Q: What surface does this minibinder cover on its target, a Sel1 repeat family protein from Alphaproteobacteria?

The target sequence is MTKIFNAQARDLQRQLQRAIVGEADALYELGVAYSSGREGMTIDLIEAHKWFNLAAMKGDLRAAEDRRELSAEMSKVEIAEAQREARAFLSRQAA

The 65-residue starting binder is MVITREEFRVVLREYIKAYVRLKKVEKNSPGTPSGKKEIKELEARLKALKKLIDDYLEAERAKRQ

A model of the two together, with the target as the first chain:
Amino acid sequence: MTKIFNAQARDLQRQLQRAIVGEADALYELGVAYSSGREGMTIDLIEAHKWFNLAAMKGDLRAAEDRRELSAEMSKVEIAEAQREARAFLSRQAA
Amino acid sequence: MVITREEFRVVLREYIKAYVRLKKVEKNSPGTPSGKKEIKELEARLKALKKLIDDYLEAERAKRQ
């Protein structure tokens, strides 16, 4: 089994670090990247929903709207998982 | 021509819907004549929608600098 570290994973990690330090646009950009596969990212609707939710909580109206469009194509189980992960992210930042 | 914010919401949902449909067809009927035709149509649709999305986001990033 071969472990491969690639530029896409490094760019994702950098965007995550910006989100962790509170850059509001980084949260929205992560949501868009996961929902559209931008910059070579694999589409992941649960991650996209999580990041849009976090951006919406900071007042990003685009994120609230895009979250709604995303939710229309997701199951209730997937949405619940995304909400759980968003709460976990907030708990880590509050500590 | 860059789409509006309102159009972007619609395009994003249509992109996700087409993506989900493509994965379903690829899993269930990839080798049938109708499945092959639908895959080709969905791939073309996804490519067109992705261009609209990418162009919109590039324009938005240029505004923010």

A: It covers a mostly helical face, where acidic residues such as D25, E29, E65, D66 and E69 accompany the hydrophobic V32, L45 and L70, and a loop carries R38 and I43. Two binder helices lie against it. All structures and effects on binding here are a computational model's presumably sensible guesses, not measurements. Each mutant is compared with the reference, meaning the best design so far.

Q: What does K50H do in the binder's second helix?

A: This mutant ranks lower. K50 only grazes target S36, G37 and R38, whereas histidine rests on S36 and hydrogen bonds to the backbones of S36 and G37. Binder F8 gains contact with target V32 and binder E60 pairs with target R62, while binder L57 loses target R38. These mostly added contacts do not explain the drop.

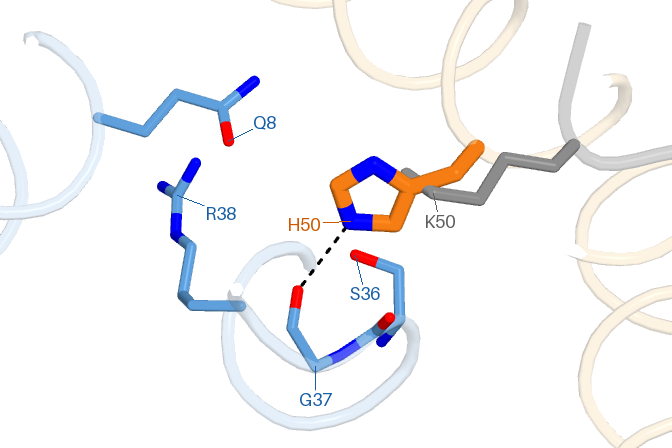
K50H is shown near target S36, G37 and R38, with the old side chain gray, the new one orange and target residues blue. Throughout, dashed lines are the polar contacts of just the one model drawn; the discussion ignores those that don't recur across predictions.

Q: And R5Y, in the first helix?

A: It is predicted to be very harmful. R5 forms salt bridges with target E65 and D66, lies against target R62, and hydrogen bonds to target Y28 and the R62 backbone. The mutant cannot be placed reliably, plausibly because a neutral ring cannot replace arginine's charge and spread of hydrogen bond donors.

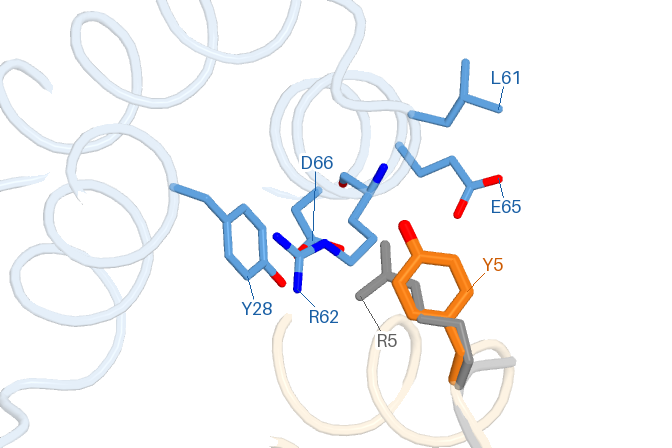
R5Y is overlaid on the reference pose, near target Y28, R62, E65 and D66.

Q: How does R64E fare, near the end of the second helix?

A: It ranks far worse. R64 touches target D25 and forms a salt bridge with it, though it also sits near the positive target R62. No dependable binding arrangement emerges for the mutant. Repulsion from D25 probably outweighs anything glutamate could gain from R62.

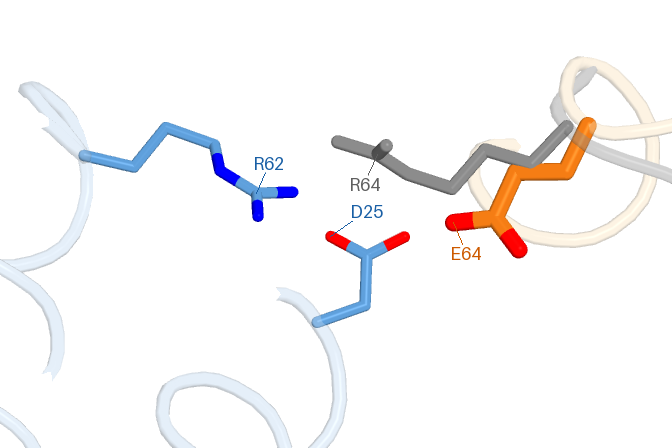
R64E is overlaid on the reference pose, beside target D25 and R62.

Q: What about D54V, in the same helix?

A: That mutant ranks much lower. D54 only brushes target R38, so the contacts say little about why the model becomes unsure where the binder sits. A negative charge near that arginine may matter, and valine is also a poor helix former.

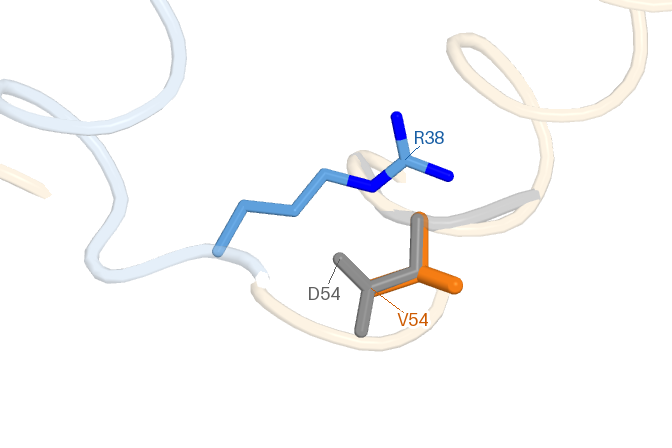
D54V is overlaid on the reference pose, next to target R38.

Q: What happens with Y15F, in the first helix?

A: It is predicted to be helpful, and this mutant becomes the reference. Y15 lies against target S36 and I43 and hydrogen bonds to the S36 backbone. Phenylalanine keeps the packing without that bond, and binder R64 sits less snugly against target D25. The hydroxyl seems dispensable, perhaps because its bond does not repay the cost of taking it out of water.

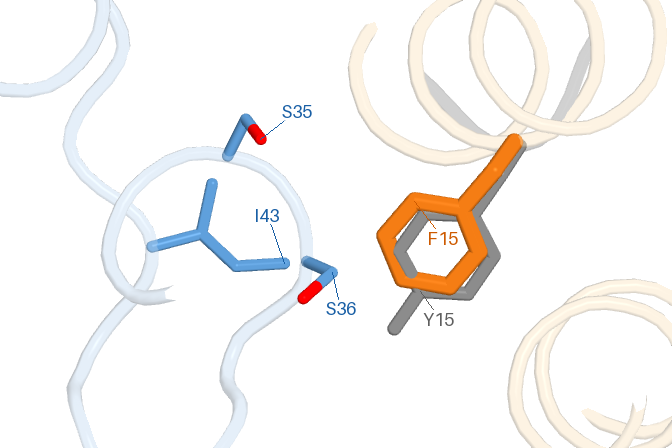
Y15F is shown with target S35, S36 and I43.

Q: How does L57W do, in the second helix?

A: It ranks worse. In this reference L57 contacts target V32, and tryptophan reaches target Y28, E29 and R38 as well. Nearby, binder R61 trades its salt bridge with target E29 for one with E39. The rigid ring covers more surface but may crowd its neighbors.

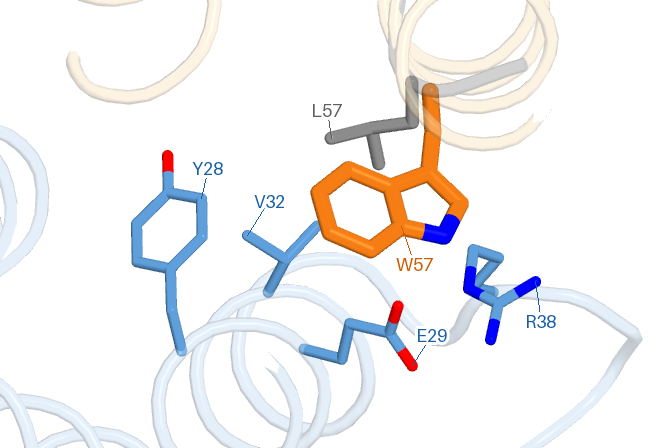
L57W is shown with target Y28, E29, V32 and R38.

Q: What if the first helix takes I16E and V20K together?

A: The pair is predicted to be very harmful. I16 nestles against target L45, L70 and E73, while V20 hardly reaches L45 and E73. The mutant's position on the target is uncertain. A carboxylate among leucines and beside a glutamate is a likely cause, but neither mutation is tested alone.

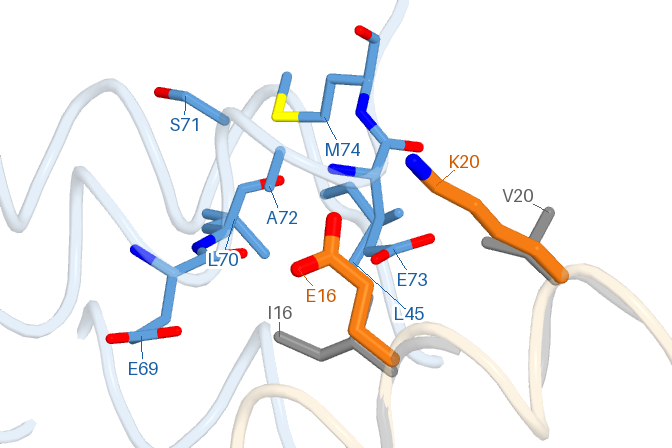
I16E and V20K are overlaid on the reference pose, near target L45, L70 and E73.

Q: What does K50H do with Y15F present?

A: Again it ranks lower. Here K50 rests on target G37, and histidine shifts to target S36, touching it and hydrogen bonding to its backbone. Binder R61 also gains a salt bridge with target E39. The cause is unclear, though lysine's charge or flexibility may suit the start of this target loop.

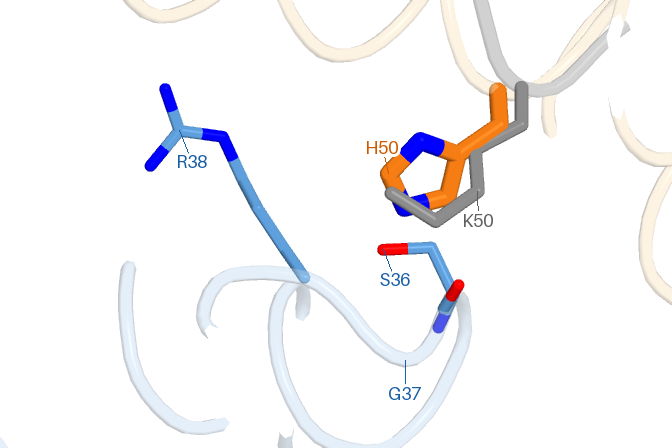
K50H is shown with target S36, G37 and R38.

Q: And R5Y on this reference?

A: It ranks far lower here too. Tyrosine still leans on target R62 but loses the hydrogen bonds and the salt bridges to target E65 and D66. Along the helix, binder L12 loses target D66 and binder R13 loses its salt bridge to target E73. New links from binder R9 to target E65 and binder I16 to target S35 apparently cannot compensate.

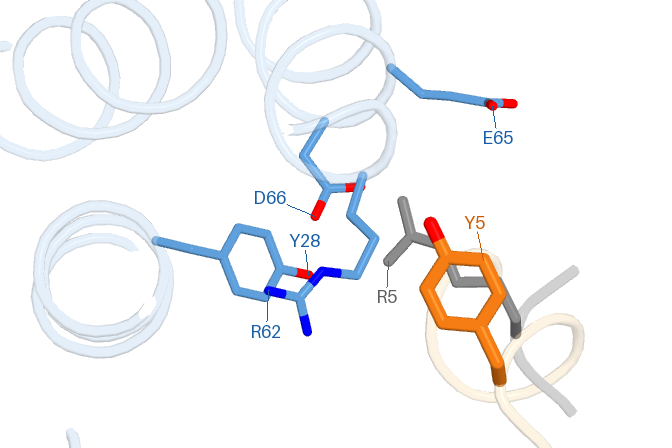
R5Y is shown with target Y28, R62, E65 and D66.

Q: How does R5F compare with the reference?

A: It is predicted to be very harmful. Like tyrosine, phenylalanine keeps only the contact with target R62, and much the same shifts follow along the helix. Both rings fall short, which suggests that the charged, hydrogen-bonded network is what matters here.

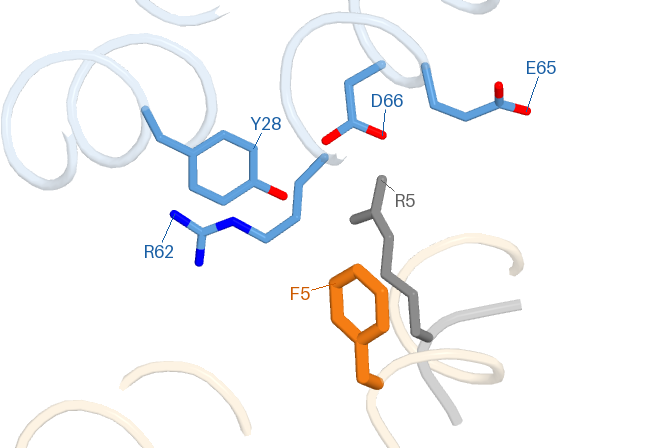
R5F is shown with target Y28, R62, E65 and D66.

Q: What comes of K50L?

A: The mutant ranks much worse. Lysine lies against target G37, whereas leucine leaves the binder without a trustworthy placement. Taken with histidine, this hints that a long, positively charged side chain is preferred, although so modest a contact does not explain the size of the effect.

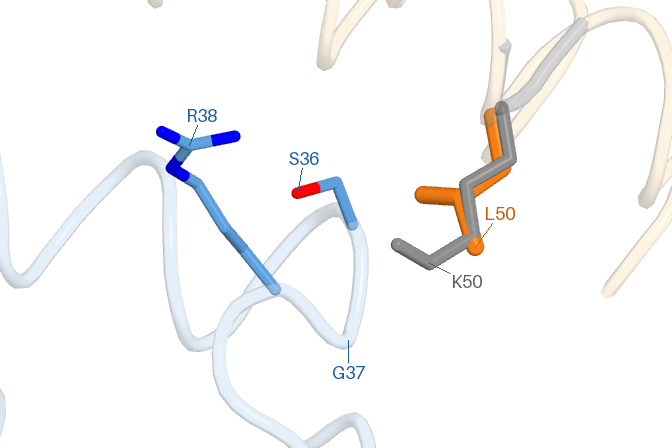
K50L is overlaid on the reference pose, near target S36, G37 and R38.

Q: What about E58D, in the second helix?

A: It ranks higher and joins Y15F in the reference. E58 has no consistent contact with the target, but aspartate forms a salt bridge with target R38. Binder D54 adds a backbone hydrogen bond to the same arginine, and binder R61 pairs with target E39. The shorter side chain may hold its charge where R38 can use it, steadying the loop.

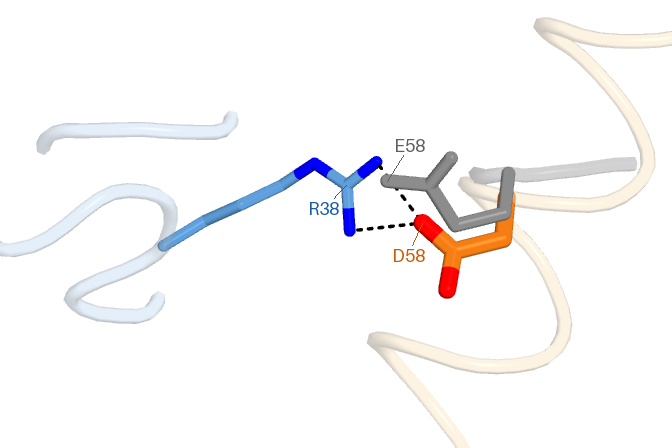
E58D is shown beside target R38.

Q: How does F8Y fare, in the first helix?

A: It is predicted to be harmless, with no real gain, so the reference stays. F8 skims target Y28 and D66, and tyrosine skims only D66, while binder K50 loses target G37. The position seems too loosely engaged for a hydroxyl to matter.

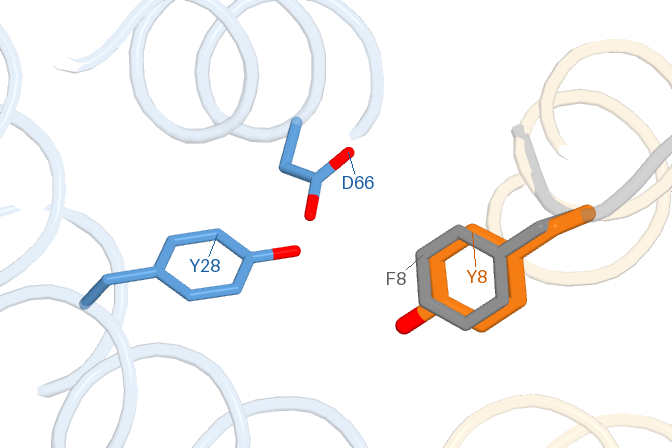
F8Y is shown with target Y28 and D66.

Q: And L12Y with L57M, one on each helix?

A: Together they rank better, and both enter the reference. L12 contacts target D66, while tyrosine also reaches target S35, F52 and E69 and hydrogen bonds to S35. L57 contacts target V32 and R38, and methionine adds target Y28 and E29. Binder I16, Y19 and K50 gain contacts with target S35, L45 and R38 respectively, while binder R13 lets go of target A72 and E73.

Neither mutation can be credited alone. Tryptophan at binder position 57 reaches the same residues as methionine yet ranks lower, so if methionine contributes, its flexibility may be why.

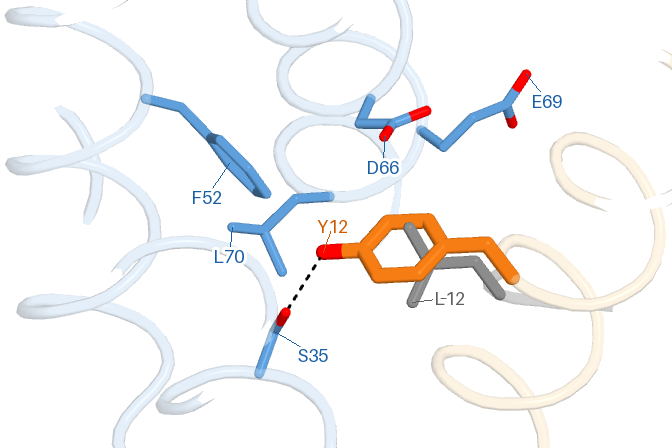
L12Y is shown with target S35, F52, D66 and E69.

Q: What does R61K do, in the second helix?

A: It ranks about level and is not carried forward. R61 forms salt bridges with target E29 and E39. Lysine keeps the E39 bridge and simply touches E29, and both side chains sit near the positive target R38. Either positive residue appears adequate.

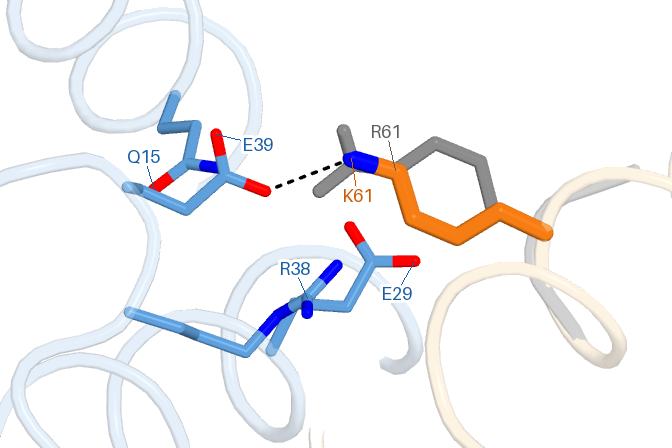
R61K is shown with target E29, R38 and E39.

Q: What about Y12E?

A: It is predicted to be very harmful. Y12 hydrogen bonds to target S35 and fits against target F52, D66 and E69. With glutamate, the model finds no convincing way to seat the binder. The likely reason is that it removes the ring and puts a negative charge beside acidic residues.

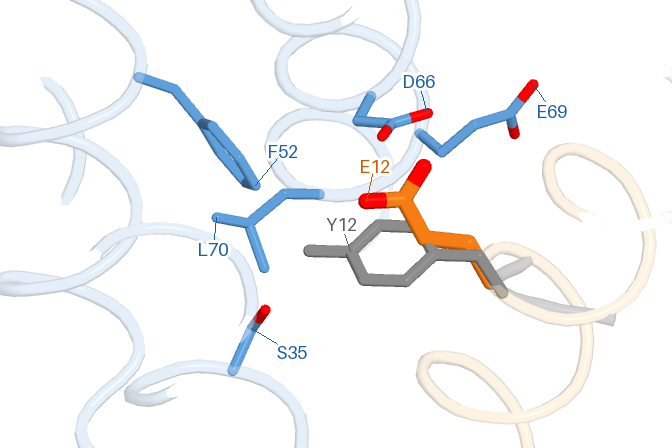
Y12E is overlaid on the reference pose, near target S35, F52, D66 and E69.

Q: How does F15L do?

A: The ranking is essentially unchanged, and the reference keeps F15. Phenylalanine touches target S36 and I43, whereas leucine reaches only S36. The I43 contact from this position therefore seems optional.

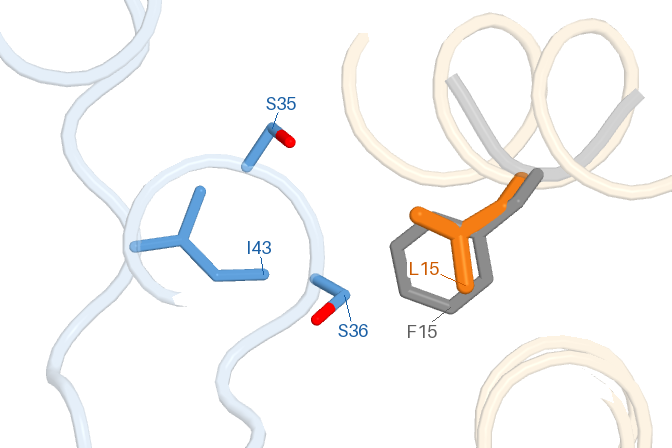
F15L is shown with target S35, S36 and I43.

Q: And F15W?

A: It is predicted to be harmless but no improvement, so F15 stays. Tryptophan keeps target S36, loses target I43 and hydrogen bonds to the backbone of target S35. Binder I16 and Y19 lose target S35 and L45 respectively, and binder K50 moves from target G37 to S36. The gains and losses may roughly cancel.

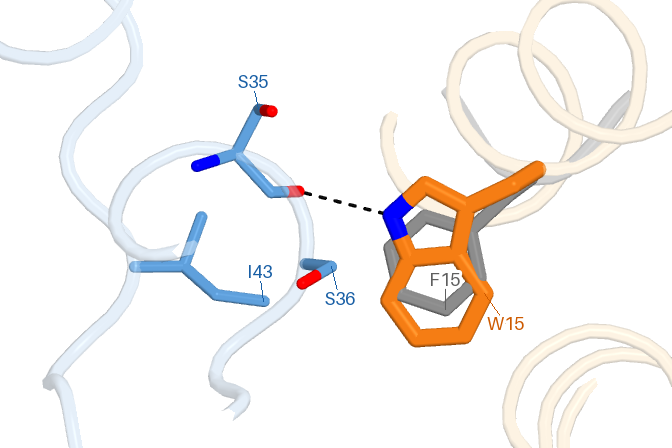
F15W is shown with target S35, S36 and I43.

Q: Which design is best overall?

A: The one carrying L12Y, Y15F, L57M and E58D. It ranks far higher than the start, and its interface is predicted with confidence.

Its sequence is MVITREEFRVVYREFIKAYVRLKKVEKNSPGTPSGKKEIKELEARLKALKKLIDDYMDAERAKRQ

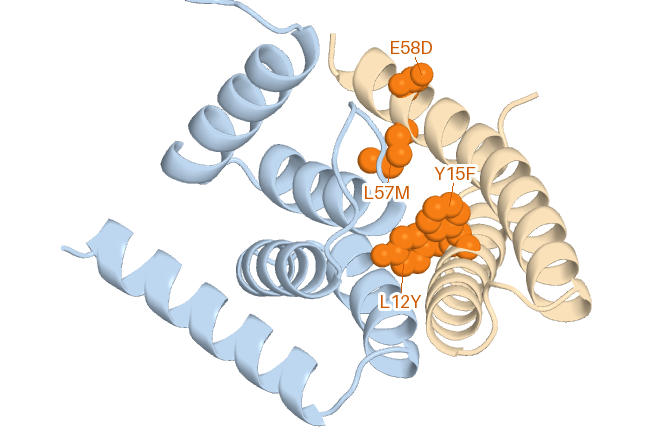
The final complex has the target in pale blue and the binder in pale orange, with side chains that differ from the start as orange spheres.

Q: What does this target want from a binder?

A: On the binder's first helix, the predictions favor arginine at position 5 to engage target Y28, R62, E65 and D66. They favor uncharged packing further along, with Y12 against target S35 and F52, I16 against target L70, and the unvaried Y19 against target I43 and L45. Position 15 takes phenylalanine, leucine or tryptophan about equally.

On the second helix, they favor lysine at 50, aspartates at 54 and 58 facing target R38, either arginine or lysine at 61 near target E29 and E39, and arginine at 64 by target D25. Methionine fits at 57 over target V32, though it and Y12 are supported only as a pair.

The predictions disfavor tyrosine or phenylalanine at 5, glutamate at 12 or 64, I16E with V20K, histidine or leucine at 50, valine at 54 and tryptophan at 57. Matching the local charge and shape appears to count for more than simply adding contacts.